Scientist: The target is thiamine diphosphokinase from Sebaldella: MKAVIFLNGEYDYKDNFLKKIIDKDTDIFCADGGTNYCLEKGYIPKCIYGDLDSIKPEILDKVTEMGIKTEKFPPEKDFSDFELVLEEMGYENYEKIYVVGALGKRIDFTLNNIFLMEKYNKLVILTEKEEIFFREESFTIAGKAGKTLSMVSLDSEIEGITLKGFKYPLSDRYIKRDSSILMSNVILTDKAEIIFKKGKIVVILYI

The starting minibinder is: QRRRRRGNWSPEEKAFRRRQVRELLAEEGVEGISEEVLAHIVDVRLIQMPEGLHVVLEDEDGNTIEAQFPPRRRQ

The predicted pose of the binder on its target:
């Protein structure tokens, strides 16, 4: 089971981008203003969450006419709209969760969305240019030779990182969060390996 | 599960949240919930579906009270 979450960031996608990730077995969720783009593109969400104050009046009319489920909360917030979706959607029931509209407009929400990926590690943030995901165990990337990859540490450091199949290889390195050594690497092989003893890493793969 | 942190609120925060609950209920035209119940409610979730409105109230201790209302007539 797959899900896609629409947030209230930037949506500058080619016409067929969402068609690649949304099929008949995909549940769709919207946080507040993300509802506008979702319905404007003809997608029908399973549920819409938030205080609903950023949704255009004509989109709200469509939500009502189509009988789309909404969960409305008071404007007071201990949680972002994104957190509300993640807590209420049945997160554990999905194998993969794509997030669109997660970046842009406001940098504070962009950063918050990225930091939430540590807590919700099934998330994959997508733009037309980037696939962003979180890892705290060693992993591989297949079929991406020639693509640019950057990594950022959420912890103060990464212990024992080894990069195999990259233009700029590393072997058992200790990397501080404030180091730029993991930025703008290039995958050379069909199977690239990222091996580390300890770390919490946001991976940014250019696609 | 994470909403259980509501017990850490100050008296001022609780009072603000009780007011927010009453304001949202009033805005949405939800009636028939007694003052005795509302006096301790610090959060609300309004679940709108075609078959009606499901209201989930949460008190200061994390207990929930649920009510179902029939579909609203469009104005």
């Amino acid at each position: 089971m797959k899900a896609v979450i629409f947030l209230n960031g930037e949506y500058d996608y080619k016409d067929n981008f969402l068609k690649k990730i949304i099929d008949k077995d995909t549940d769709i969720f919207c946080a507040d203003g993300g509802t506008n783009y979702c319905l404007e593109k003809g997608y029908i969400p399973k549920c819409i969450y938030g205080d609903l104050d950023s949704i255009k009046p004509e989109i709200l009319d469509k939500v009502t006419e189509m009988g789309i489920k909404t969960e409305k909360f008071p404007p007071e917030k201990d949680f972002s709209d994104f957190e509300l979706v993640l807590e209420e959607m049945g997160y554990e029931n999905y194998e993969k969760i794509y997030v669109v509209g997660a970046l842009g407009k406001r940098i504070d929400f962009t950063l918050n969305n990225i930091f939430l990926m540590e807590k919700y590690n099934k998330l994959v943030i997508l733009t037309e240019k980037e696939e962003i995901f979180f890892r705290e165990e060693s992993f591989t990337i297949a079929g991406k030779a020639g693509k640019t990859l950057s990594m950022v540490s959420l912890d103060s450091e990464i212990e024992g990182i080894t990069l195999k199949g990259f233009k700029y290889p590393l072997s058992d390195r200790y990397i501080k969060r404030d180091s730029s050594i993991l930025m703008s690497n290039v995958i050379l092989t069909d199977k690239a390996e990222i091996i580390f003893k300890k770390g919490k890493i946001v991976v940014i793969l250019y696609i | 599960q994470r909403r259980r942190r509501r017990g850490n609120w100050s008296p001022e925060e609780k009072a603000f949240r009780r007011r927010q609950v009453r304001e949202l209920l009033a805005e949405e035209g939800v009636e028939g919930i007694s003052e005795e119940v509302l006096a301790h409610i610090v959060d609300v979730r309004l679940i709108q579906m075609p078959e009606g409105l499901h209201v989930v109230l949460e008190d200061e201790d994390g207990n929930t009270i649920e009510a179902q209302f029939p579909p609203r007539r469009r104005q």

All structures and binding effects here are computed, not measured.

True or false: the binder edits E28->N + L46->F raise predicted affinity.

Colleague: False; it goes down. In the binder's first helix, N28 trades a salt bridge to target K72 for a hydrogen bond. F46, in its first strand, keeps the backbone bond to K72, but binder L24 and V44 lose contacts with target K72 to P74. Either edit could be responsible.

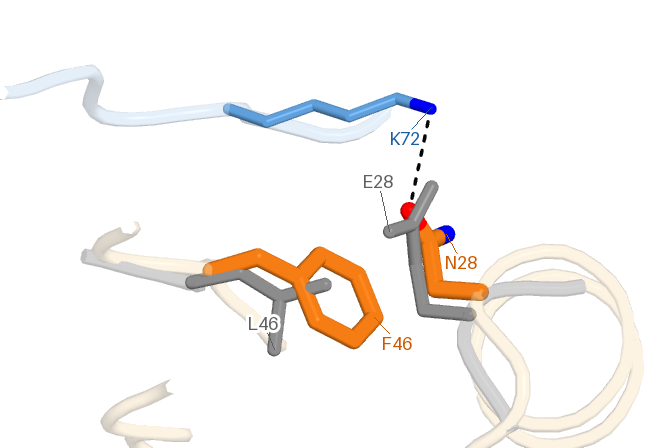
L46->F and E28->N beside target K72, with old side chains gray, new ones orange and target residues blue. The close-ups each come from a single predicted structure, whose polar contacts are dashed; the discussion ignores those that don't recur across predictions.

Scientist: Is Q1->K + L46->E predicted to bind more tightly than the current lead, our starting design?

Colleague: No, less tightly, and its placement becomes uncertain. Binder Q1 only grazes target E87, whereas L46 bonds to target K72 through its backbone. A charge may be unwelcome on that strand, though the edits aren't separated.

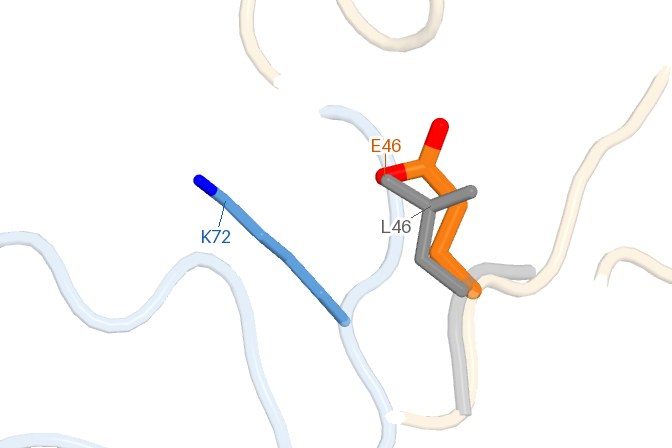
L46->E near target K72.

Scientist: Is R2->Q + L24->M a predicted improvement or a regression?

Colleague: Neither; it performs on par. The binder's opening loop loses its contact with target F79. In the helix, M24 covers target K72, F73 and P74 as leucine does, plausibly because both are sizable and nonpolar.

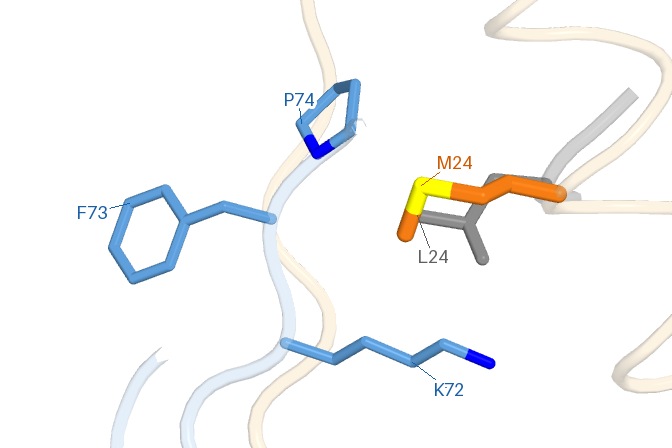
L24->M with target K72, F73 and P74.

Scientist: Would you keep L24->F + Q48->Y or drop it?

Colleague: Keep it; predicted binding improves, making this the current lead. Binder F24 meets the same three target residues with a broader surface. On the strand, Y48 retains the backbone bond to target T70 and adds contact with K72. Aromatic rings can lie well against proline and lysine's carbon chain, so both edits may help.

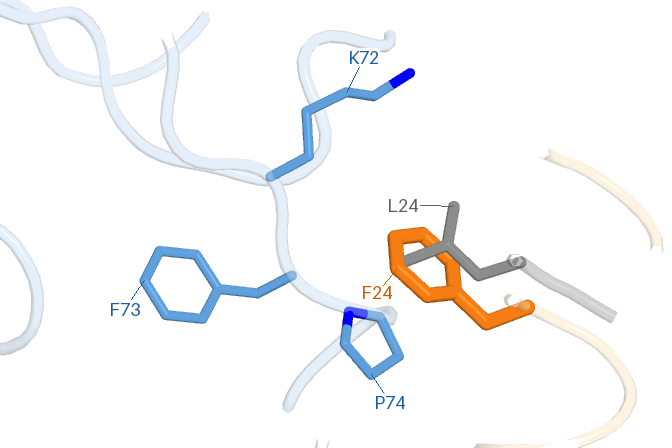
L24->F with target K72, F73 and P74.

Scientist: Does F24->A reduce predicted affinity?

Colleague: Yes, sharply. Alanine loses the hold on target K72, F73 and P74, and binder E28 no longer nestles against K72. A methyl group seems too short to span a gap that leucine, methionine and phenylalanine all bridge.

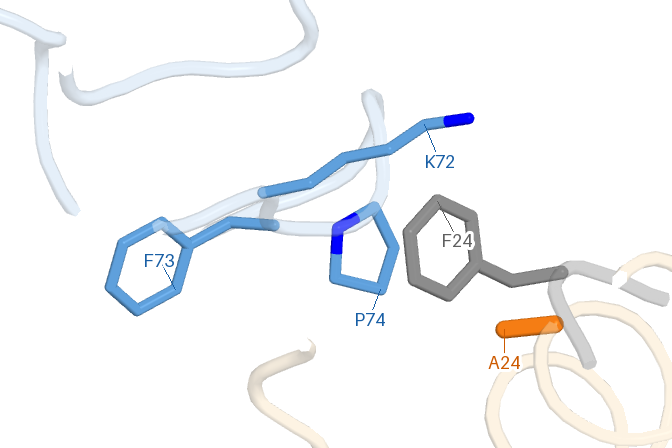
F24->A with target K72, F73 and P74.

Scientist: How would you describe the expected impact of V44->I + R45->A on binding?

Colleague: Strongly negative, most likely, with no reliable bound arrangement. In the current lead's strand, V44 touches target P74, while R45 rests against F73 and forms salt bridges with E71 and E88. Alanine cannot pair with those acids, and isoleucine may crowd the proline; either could matter.

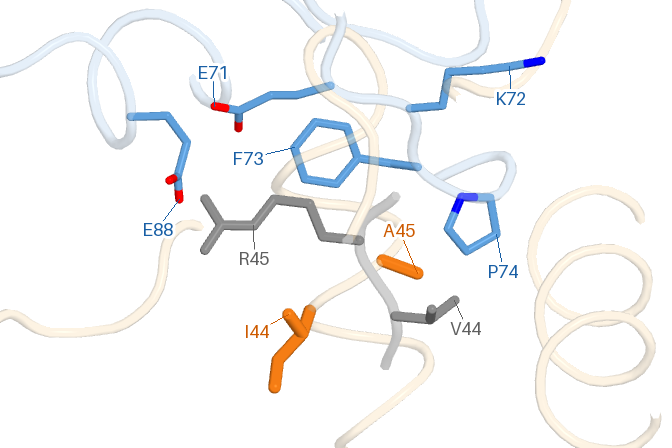
R45->A and V44->I laid onto the earlier design's pose, with target E71, K72, F73, P74 and E88.

Scientist: True or false: F24->L + Y48->L boosts modelled affinity.

Colleague: False; it falls. Binder L24 still reaches target K72, F73 and P74. L48 keeps the backbone bond to T70 but loses tyrosine's contact with K72. New salt bridges elsewhere don't compensate, suggesting that at least one ring matters.

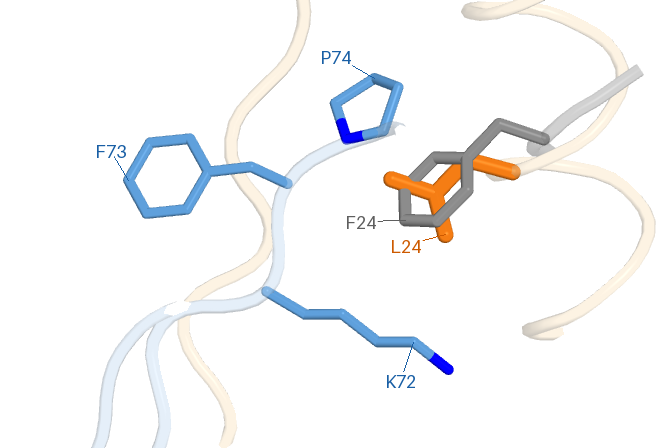
F24->L with target K72, F73 and P74.

Scientist: Should E13->R + I47->T bind more tightly, going by the predictions?

Colleague: Yes, and it becomes the current lead. Binder E13, in the first helix, has no stable partner; arginine there pairs with target D78, while binder R17 shifts from D78 to E76. On the strand, T47 preserves contact with target K69 and E71 and adds a hydrogen bond to E71. Both edits suit acidic neighbors, so neither gets sole credit.

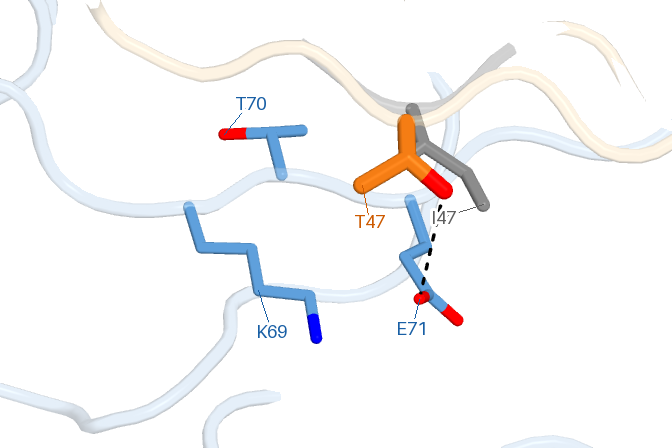
I47->T with target K69, T70 and E71.

Scientist: For predicted binding, is V44->A a step forward or back?

Colleague: Forward, so we carry it on. Binder A44 still touches target P74. Binder V21 now reaches that proline too, and Q20 meets target P75 and hydrogen-bonds to its backbone. The smaller side chain may let the helix settle closer.

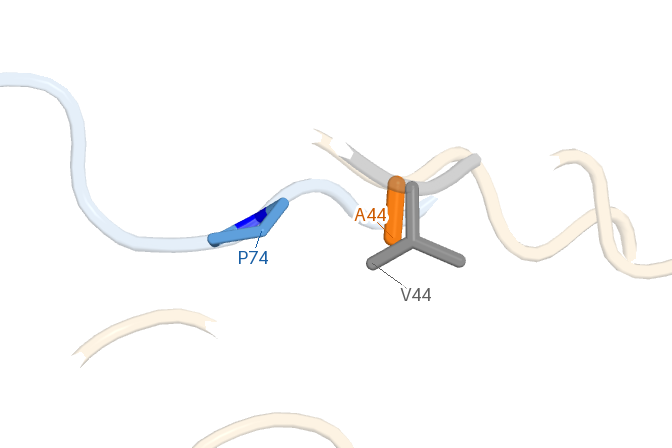
V44->A beside target P74.

Scientist: Keep or drop Q20->A + E58->F?

Colleague: Either way; predicted binding hardly shifts, so the current lead stays. Binder A20 gives up the bond and contact with target P75 and only brushes P74. Position 58, in the second strand, has no lasting target contact in either form. Q20's bond therefore looks dispensable.

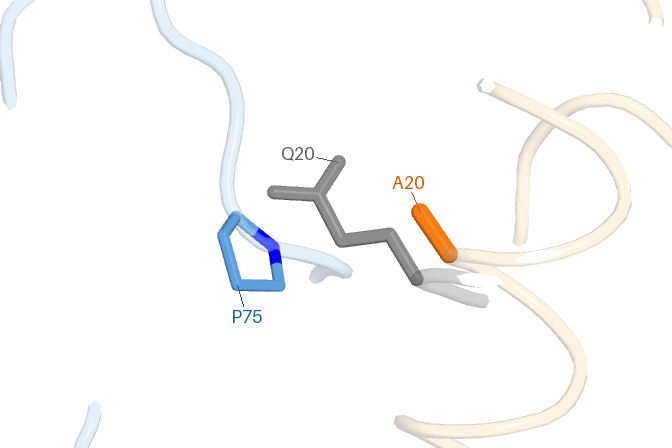
Q20->A near target P75.

Scientist: Does T47->I + Y48->E lower computed affinity?

Colleague: Yes, it seems to. Binder I47 has no hydroxyl to bond with target E71. E48 holds the backbone link to T70 but loses contact with K72, despite their opposite charges. The two losses can't be weighed separately.

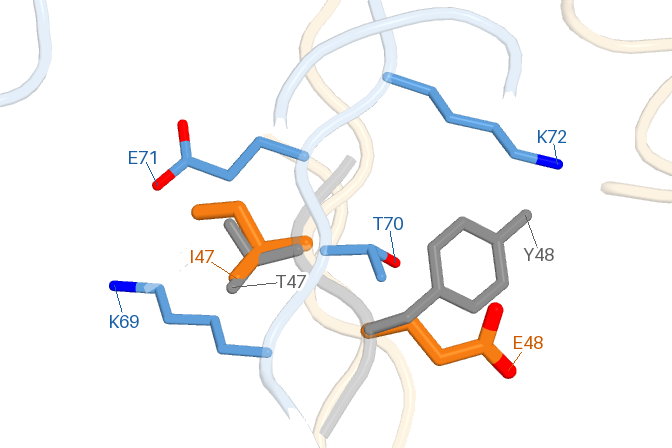
T47->I and Y48->E with target K69, T70, E71 and K72.

Scientist: What effect on binding is predicted for R13->K + Y48->Q?

Colleague: Probably a negative one. Binder K13 preserves the salt bridge to target D78, but Q48 loses contact with K72, and binder Q20 lets go of target P75. Every replacement of Y48 so far sacrifices the K72 contact and fares worse, which implicates the ring, although each comes with another edit.

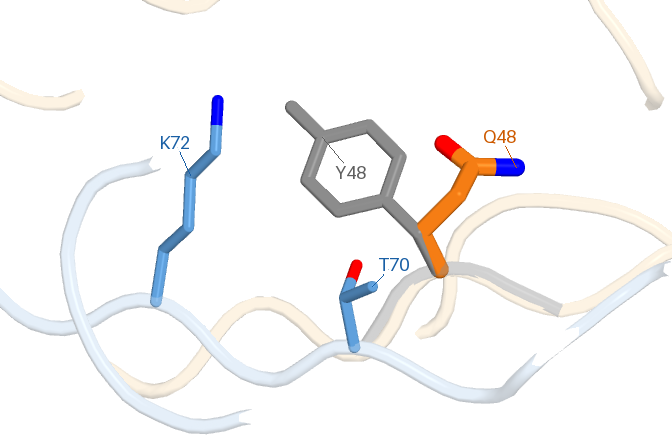
Y48->Q with target T70 and K72.

Scientist: True or false: R3->M increases predicted affinity.

Colleague: False; it stays level. Neither side chain at this position in the binder's opening loop engages the target consistently, so the lost charge apparently costs little.

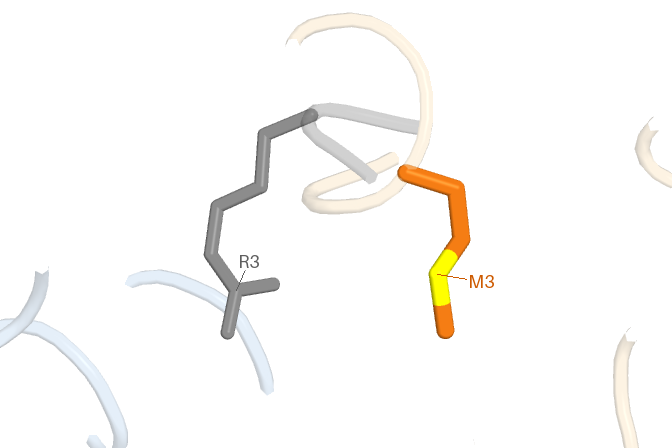
R3->M, with the old binder laid onto the new pose and no target residue close enough to draw.

Scientist: Does A67->L bind more tightly in the predictions?

Colleague: No, about as tightly. This position in the binder's third strand makes no regular target contact before or after, so the extra nonpolar surface seems to go unused.

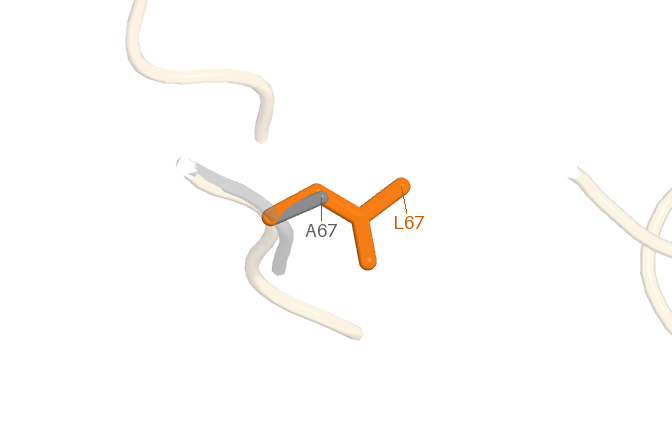
A67->L, with no target residue close enough to draw.

Scientist: Is L46->V expected to be an improvement or a regression in binding?

Colleague: A regression. The backbone bond to target K72 survives, while binder M49 loses contact with target K69. The contacts don't fully explain it. Since designs with phenylalanine or glutamate here also fare worse, leucine's particular shape may help seat the strand.

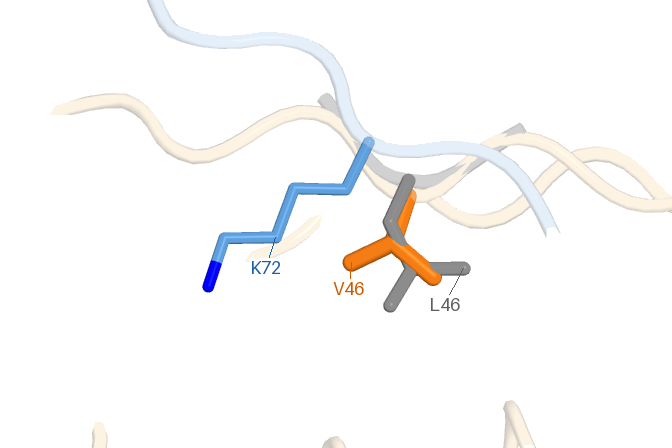
L46->V beside target K72.

Scientist: Would you keep E28->Q + A44->S?

Colleague: Drop it; predicted binding suffers badly, and no dependable pose emerges. Glutamine lacks the charge behind binder E28's salt bridge to target K72, and serine puts a polar group where A44 meets the nonpolar ring of target P74. Either change, or both, could explain it.

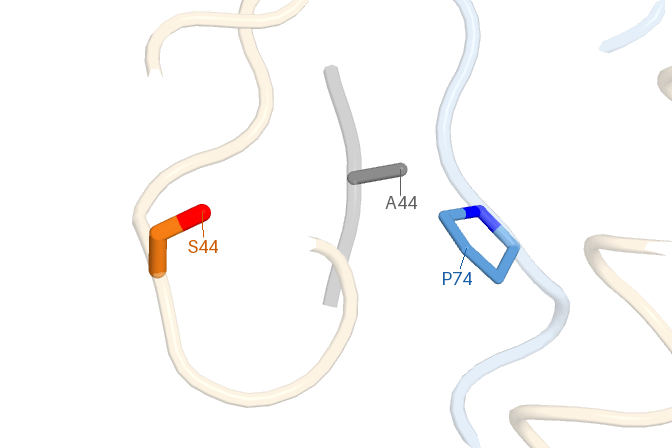
A44->S laid onto the earlier design's pose, beside target P74.

Scientist: Does H40->P weaken modelled binding?

Colleague: No, it seems steady. Proline can disrupt helices, but this position in the binder's second helix has no persistent target contact either way. Elsewhere, binder R5 gains contact with target F79 and Q20 releases P75. The current lead stands.

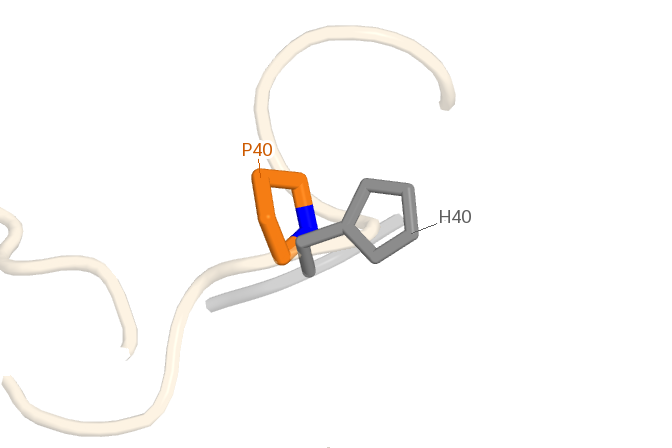
H40->P, with no target residue close enough to draw.

Scientist: How would you describe the predicted impact of R4->A?

Colleague: Negligible, most likely, so it isn't adopted. The binder's opening loop loses a salt bridge to target E88. Neighboring R5 picks up target F79 and E83, though it also nears the like-charged K119. This arginine-rich stretch appears able to swap partners.

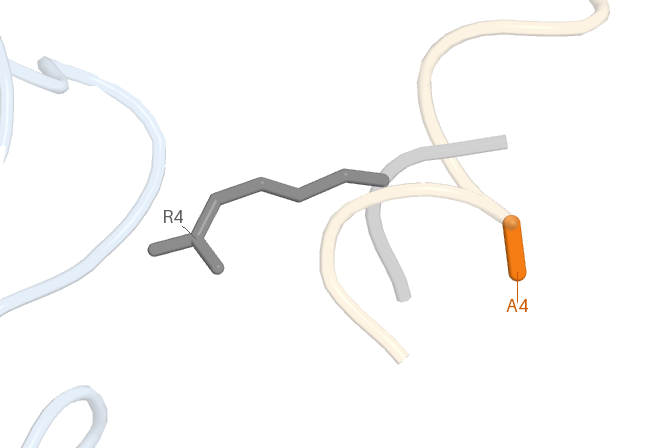
R4->A, with the old binder laid onto the new pose and no target residue close enough to draw.

Scientist: Which design comes out best overall?

Colleague: The one carrying E13->R + L24->F + V44->A + I47->T + Q48->Y. It is predicted to bind far better than the start, with a confidently modelled interface.

Its sequence is: QRRRRRGNWSPERKAFRRRQVREFLAEEGVEGISEEVLAHIVDARLTYMPEGLHVVLEDEDGNTIEAQFPPRRRQ

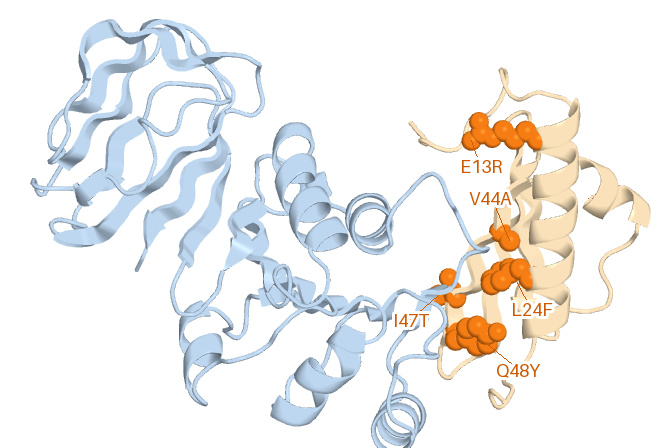
The final complex, with the target pale blue, the binder pale orange and side chains that differ from the start as orange spheres.

Scientist: What does this target want from a binder?

Colleague: The predictions favor a strand whose backbone pairs with target T70 and K72, through binder positions 48 and 46, and a helix covering target K72 to P75. On the strand, they favor small, nonpolar alanine at 44 beside target P74, and leucine at 46. On the helix, position 24 needs a large nonpolar side chain, with phenylalanine in the best design.

Evidence from paired edits also favors tyrosine at 48 against target K72, threonine at 47 bonding to E71, and complementary charges: a positive residue at 13 for target D78, arginine at 45 for E88, and glutamate at 28 for K72.

They argue against shrinking binder position 24 to alanine or replacing L46 and, less directly, against losing the ring at 48, neutralizing 28 or 45, or making 44 bulky or polar. Edits to the opening loop or away from the target offer little predicted gain.